# Mutating a nanobody against replication factor A protein 3

The target was replication factor A protein 3 from Pucciniales, the rust fungi, and the sequence may cover only one domain. The site was a surface of strands and loops together with the N-terminal tail.

Target sequence: MDAPTPRINSSMLPNYIGRVVRISGKLISLQTEAVIESTDGGQITVIVAPNSLIGSDTFLEIIGKVESDNTIREMDTCNFGENYDLQLAQAVVEITNNPMFVSKQHPCFDLS

Starting nanobody: QVQLVESGGGLVQSGDSLRLSCTASGRTGNFDVMGWYRQAPGKRRELVADISGDGNTAYADSVKGRFTISRDNTKDTVYLQMNSLKPEDTAVYYCNAATRYNGETYWGKGTQVTVSS

Backbone model:
Amino acid sequence: MDAPTPRINSSMLPNYIGRVVRISGKLISLQTEAVIESTDGGQITVIVAPNSLIGSDTFLEIIGKVESDNTIREMDTCNFGENYDLQLAQAVVEITNNPMFVSKQHPCFDLS
Amino acid sequence: QVQLVESGGGLVQSGDSLRLSCTASGRTGNFDVMGWYRQAPGKRRELVADISGDGNTAYADSVKGRFTISRDNTKDTVYLQMNSLKPEDTAVYYCNAATRYNGETYWGKGTQVTVSS
């Protein structure tokens, strides 16, 4: 079954160890690693790819592989500029991970 | 379908070395990340190490300096060299491979590593 890459937040990371996920957030710091604030307010450490686009915008979505309870490996990044609504993004996470809706392919939540 | 086949596990003594390998079969592809996770009885599965196609590595703190991951992209194979093994390294070691396209993720069946004192 080809399911869309799930959109999750920091509190869900332990349930997705080793899986590829999408996480929206706000860039907090960028050093050797990046730190983002997820849509639920939790912080996530991002292992930055060599040619990463992280750092160009305040708001972004990371496509990454979950490595631990608080760390993901960046595989791709989509930058959203400065006008991104994290409250709405959290609502999307809550809807797309609600068991009532998860069994359906929903076009407006296909995030490819 | 893609199958990941691990090899190289076994029973060893503390201080010994082992080398794990994992080869993808079925559909060969350009996996963005390949790596190793482990799970000891009663514990959660945890990252040991992974490596991107560009060679960017990550290691769990508990194995840094002792374990080395490498990959051979021409054979879709990832290796884990495990030196200075300790009893706490005892676990089932699972190969993992992932692509960013559609978030496809694959797991091997696992290979047991047991380190006695």
């Amino acid at each position: 079954m080809d399911a869309p890459t799930p959109r999750i937040n920091s509190s869900m990371l332990p349930n997705y160890i080793g899986r590829v996920v999408r996480i929206s957030g706000k860039l907090i710091s960028l050093q050797t690693e990046a730190v983002i604030e997820s849509t639920d307010g939790g912080q996530i450490t991002v292992i930055v790819a060599p040619n990463s686009l992280i750092g160009s915008d305040t708001f972004l979505e990371i496509i990454g592989k979950v490595e631990s309870d608080n760390t993901i490996r960046e595989m791709d990044t989509c930058n959203f500029g400065e006008n991104y609504d994290l409250q709405l993004a959290q609502a999307v996470v809550e809807i797309t991970n609600n068991p009532m809706f998860v069994s359906k392919q929903h076009p407006c939540f296909d995030l490819s | 379908q893609v199958q990941l086949v691990e090899s190289g596990g076994g029973l060893v003594q503390s201080g010994d070395s082992l080398r794990l390998s994992c080869t993808a079969s079925g559909r060969t592809g350009n996996f963005d990340v390949m790596g190793w996770y482990r799970q000891a009885p009663g514990k959660r599965r945890e990252l040991v190490a992974d490596i991107s196609g560009d060679g960017n590595t990550a290691y769990a703190d508990s194995v840094k300096g002792r374990f080395t991951i490498s990959r051979d992209n021409t054979k879709d194979t990832v290796y884990l060299q495990m030196n200075s093994l300790k009893p706490e390294d005892t676990a089932v070691y699972y190969c993992n491979a992932a692509t960013r396209y559609n978030g496809e993720t694959y797991w091997g069946k696992g290979t047991q590593v047991t380190v006695s004192s």

All structures and binding effects here were computed, and are presumably reasonable guesses rather than measurements. Numbering runs sequentially along each chain and follows no antibody scheme.

At the start, the nanobody's framework lay against target I17, G18, K65 and E67, CDR1 and CDR2 met target R73, and CDR3 reached toward the tail. Each step mutated the incumbent, the best design so far, and was compared with it.

## Step 1: A to W at position 58

A58, in CDR2, only grazed target I47, E67 and R73. Once it became tryptophan, the binder was predicted to grip more loosely. The model could not place the complex with confidence, so crowding by the large indole was only a possible cause. The mutation was dropped.

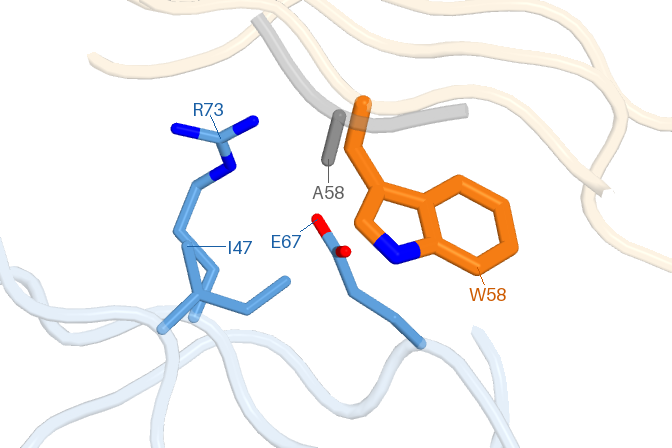
A to W at position 58 near target I47, E67 and R73, with the old side chain gray, the new one orange and target residues blue. Here and below, any dashes link polar atoms that lie close in one sampled model; only those that persist from model to model count as bonds in the text.

## Step 2: Y to F at position 101

Y101, in CDR3, had no consistent contact with the target. Removing its hydroxyl left the predicted interaction essentially alone, and the incumbent stayed. Phenylalanine found no partner either, and the salt bridge from binder R44 to target D69 disappeared without evident cost.

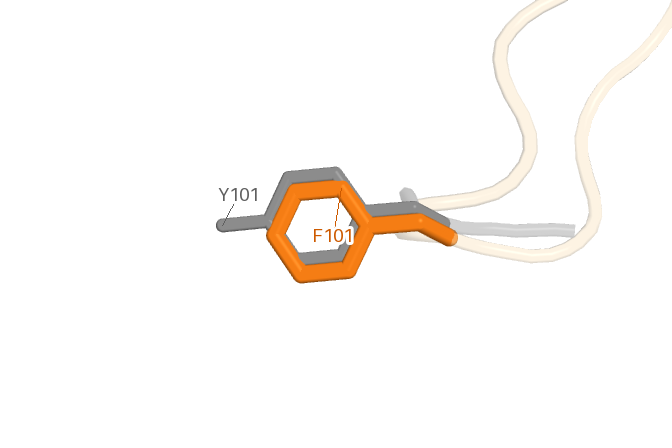
Y to F at position 101, with no target residue close enough to draw.

## Step 3: N to W at position 56, N to D at position 102

N56, in CDR2, touched target P50 and hydrogen-bonded to the backbone of target V48, while its own backbone bonded to target R73. N102, in CDR3, brushed target A3 and T5.

This variant was predicted to bind better and became the incumbent. W56 kept the backbone bond and spread over target I47, V48, A49, P50 and R73, a largely nonpolar patch suited to a broad ring. D102 lay against target D2 despite their like charges. The tryptophan looked the likelier contributor, but this step could not separate them.

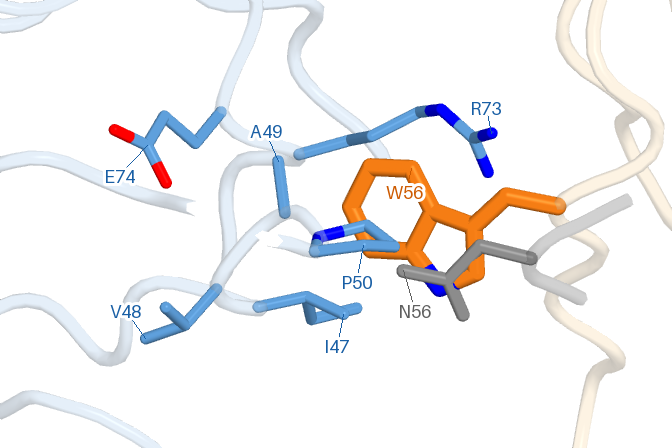
N to W at position 56, beside target I47, V48, A49, P50 and R73.

## Step 4: Y to H at position 101

Y101 now skimmed target T5 and D76. Predicted binding held with histidine, and the incumbent stayed. H101 made no lasting contact, suggesting that this side chain contributed little.

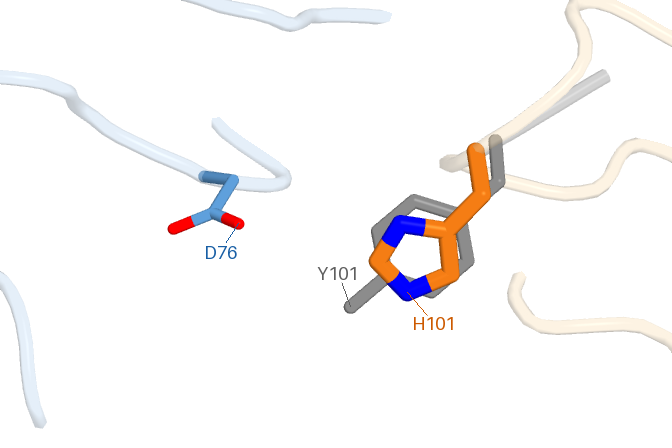
Y to H at position 101, near target D76.

## Step 5: W to T at position 56, R to K at position 100

W56 covered target I47 through P50 and R73. R100, in CDR3, rested on target M75 and hydrogen-bonded to its backbone.

With both mutations made, the modelled grip loosened, and neither was kept. T56 retained only the backbone bond to target R73, while K100 touched target M75 and D76 without the hydrogen bond. Either loss could have mattered, and new contacts from binder D54 and T105 apparently did not compensate.

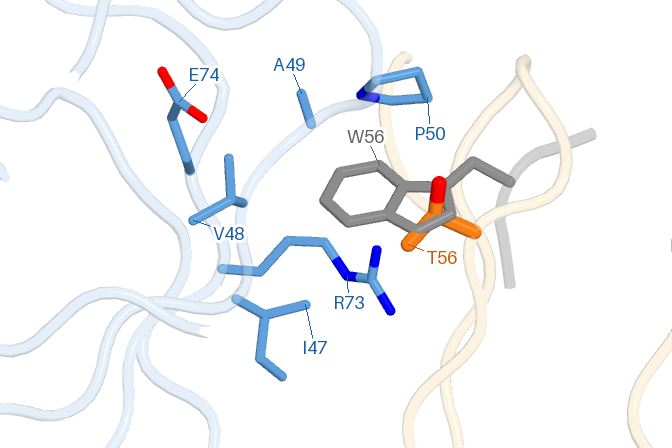
W to T at position 56, beside target I47 through P50 and R73.

## Step 6: W to D at position 56, D to N at position 102

W56 lay across the same patch, and D102 against target D2. The pair weakened the predicted interaction and was discarded. D56 touched target P50 and formed a salt bridge with target R73, while N102 hardly reached target T5. Gaining a charge pair and removing a repulsion seemingly could not replace the lost packing.

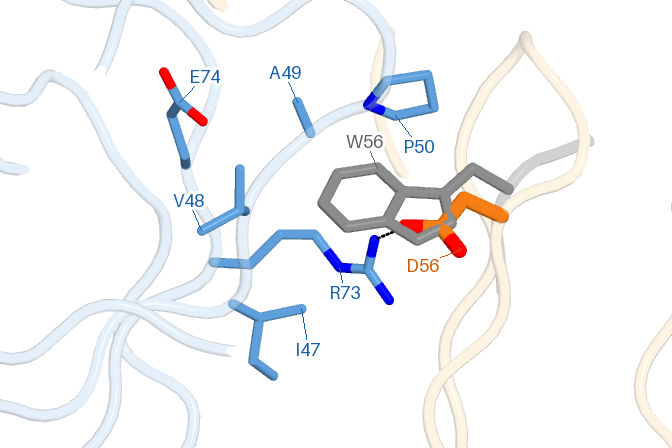
W to D at position 56, beside target I47 through P50 and R73.

## Step 7: D to E at position 50, G to S at position 103

D50, in CDR2, packed and formed a salt bridge with target R73, close to the like-charged target E67. G103, in CDR3, bonded backbone to backbone with target A3.

This variant was predicted to bind far worse, with no reliable placement, and was dropped. A longer acid might have disturbed the charge pairing, or serine might have hindered the backbone approach; neither was tested alone.

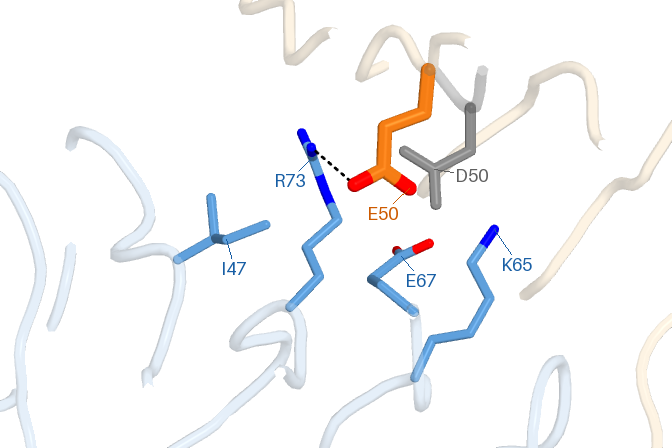
D to E at position 50, near target I47, K65, E67 and R73.

## Step 8: T to G at position 105

T105, in CDR3, leaned on target R19. Predicted binding improved with glycine, making this the incumbent. G105 scarcely met target G18 and R19, but binder D50 gained a salt bridge to target K65, binder Y37 traded packing for a hydrogen bond to that lysine, and binder N96 settled on target G18. Binder R100 lost its bond to target M75. Removing the side chain may have let the binder seat differently.

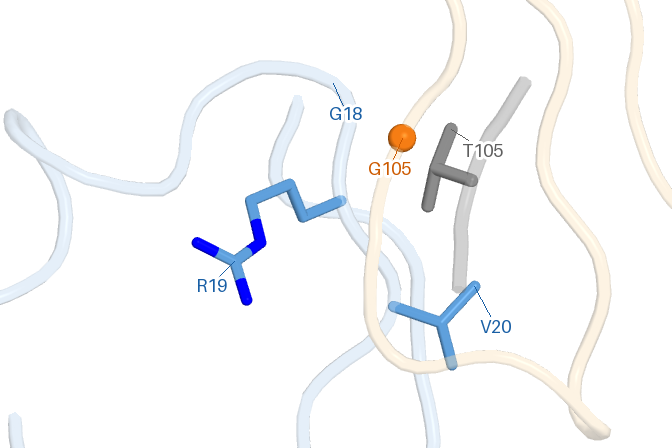
T to G at position 105, near target G18, R19 and V20.

## Step 9: W to T at position 56, E to A at position 104

W56 still covered its patch, and E104, in CDR3, touched target A3. Once both were replaced, the binder was expected to hold the target more loosely, so the incumbent stayed. T56 again kept only its backbone bond, and A104 just grazed target A3 and R19. The cost could not be divided between them.

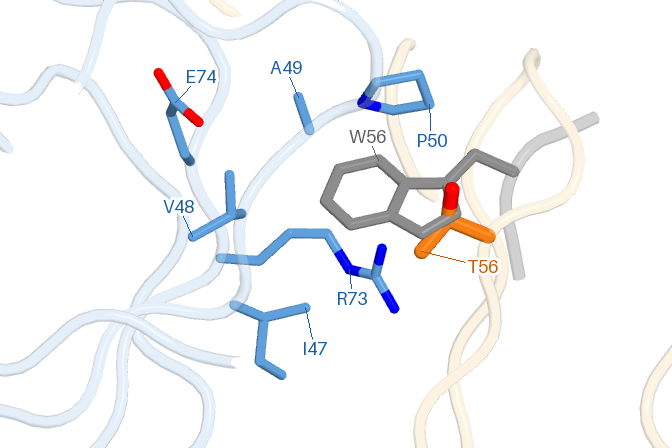
W to T at position 56, with target I47 through P50 and R73 drawn.

## Step 10: N to H at position 96

N96, in CDR3, sat on target G18 and hydrogen-bonded to its backbone and to target K65. Histidine greatly weakened the predicted interaction and was rejected. H96 kept the bond to target G18 but merely packed against K65, and binder Y37 lost its bond to the backbone of target V66. The ring probably fitted poorly where a compact amide had served both partners.

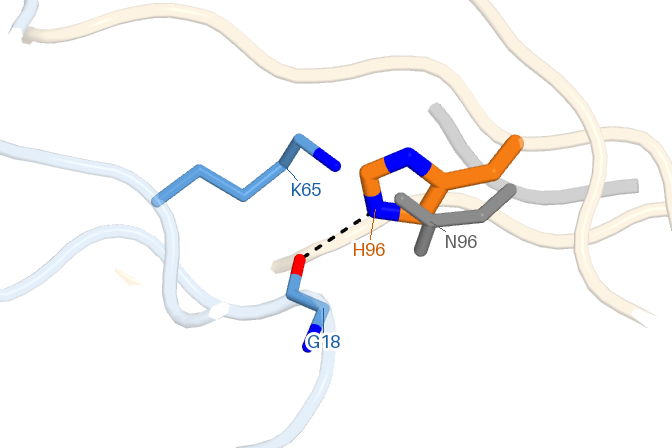
N to H at position 96, beside target G18 and K65.

## Step 11: W to T at position 56

Here W56, spanning target I47 through P50 and R73, was mutated alone. The variant was predicted to bind worse and was not kept. T56 preserved the backbone bond but none of the packing, and binder R100 lost its salt bridge to target D76. This isolated the value of tryptophan, most likely its broad nonpolar surface.

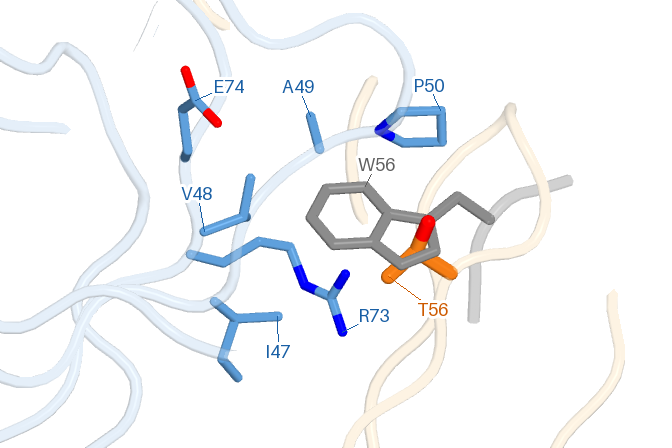
W to T at position 56, facing target I47 through P50 and R73.

## Step 12: W to G at position 56, G to Y at position 103

W56 held its patch, while the backbone of G103 bonded to target A3 and R19. Predicted binding worsened sharply, no trustworthy arrangement emerged, and both mutations were dropped. Losing the indole plausibly hurt, and tyrosine may have crowded the tail, but their shares were unknown.

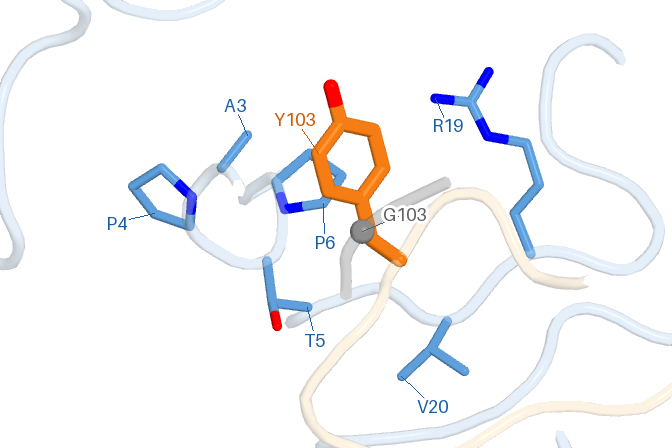
G to Y at position 103, near target A3 through P6, R19 and V20.

## Step 13: D to Y at position 102

D102 touched target D2 and hydrogen-bonded to the backbone of target A3. With tyrosine there, the computed grip was looser, and aspartate stayed. Y102 still touched target D2 but lacked the bond, and binder N96 and A98 lost packing on target G18 and K65. These losses perhaps outweighed relief from charge repulsion.

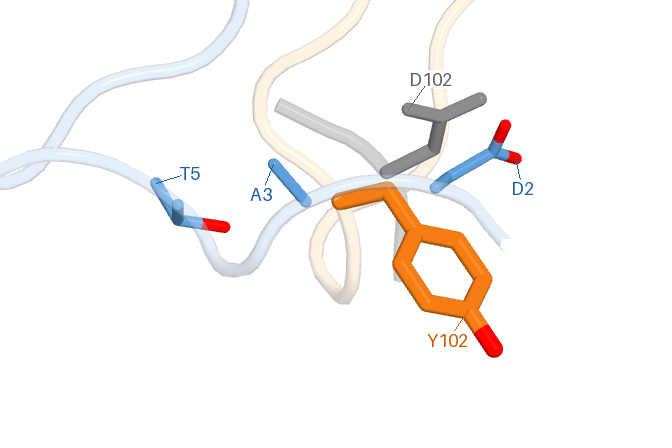
D to Y at position 102, near target D2, A3 and T5.

## Step 14: N to V at position 96

N96 linked target G18 and K65. Valine severely weakened the predicted interaction, leaving the complex uncertain, and was rejected. Its side chain cannot hydrogen-bond, so this result and the histidine one suggested a need for both polarity and compact shape.

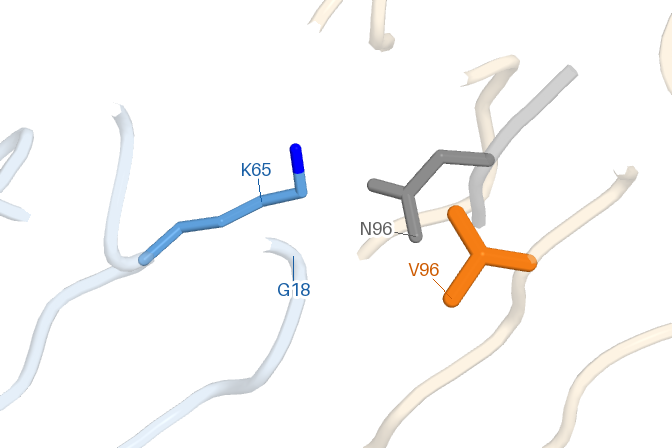
N to V at position 96, beside target G18 and K65.

## Step 15: E to R at position 104

E104 rested against target A3. The arginine variant was predicted to bind about the same, and the incumbent stayed. R104 made the same contact, so charge appeared to matter little here.

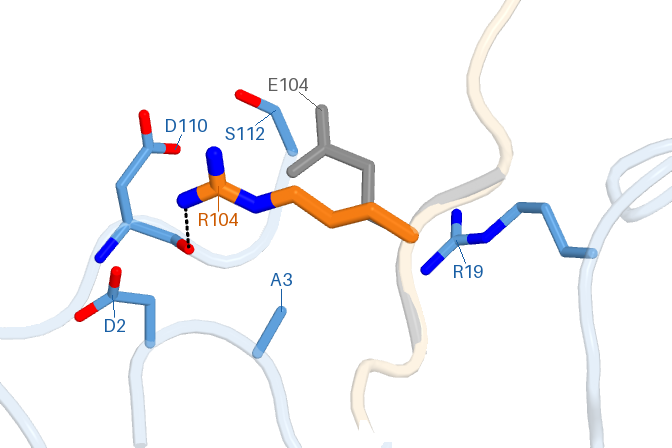
E to R at position 104, near target D2, A3 and R19.

## Step 16: A to Y at position 58, Y to F at position 101

A58 lightly touched target E67 and R73, as Y101 did target D2 and A3. Predicted binding improved, and both mutations were kept. Y58 packed against target I47, binder Y37 gained a hydrogen bond to target E67, and F101 remained peripheral. Since phenylalanine had been neutral earlier, Y58 was the likelier cause. It may have fitted where the bulkier tryptophan had not, though the surrounding binder had also changed.

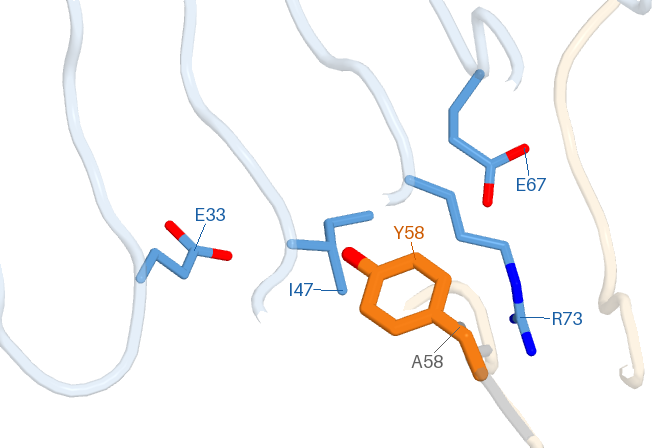
A to Y at position 58, near target E33, I47, E67 and R73.

## The final design and what the target wants

The best design came from step 16 and carried W56, Y58, F101, D102 and G105. It was predicted to bind far better than the start, with a confidently modelled interface.

Final nanobody: QVQLVESGGGLVQSGDSLRLSCTASGRTGNFDVMGWYRQAPGKRRELVADISGDGWTYYADSVKGRFTISRDNTKDTVYLQMNSLKPEDTAVYYCNAATRFDGEGYWGKGTQVTVSS

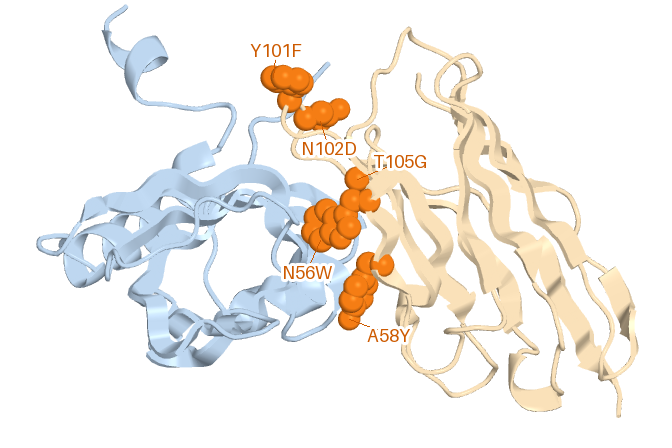
The final complex, with the target pale blue, the binder pale orange and side chains differing from the start as orange spheres.

The predictions favored a broad aromatic at binder position 56 over target I47 through P50, probably helped by tyrosine at 58. They favored asparagine at 96 to link target G18 and K65, and glycine at 105. Binder D50, paired with target K65 and R73, and G103, whose backbone met target A3 and R19, looked worth preserving, though neither was mutated alone. Binder V33, Y37 and R100 also carried the modelled interface, but their side-chain needs remained unsettled.

Binder positions 101 and 104 tolerated the single mutations tried. The predictions argued against small or polar residues at 56, histidine or valine at 96, tyrosine at 102 and, in the starting background, tryptophan at 58.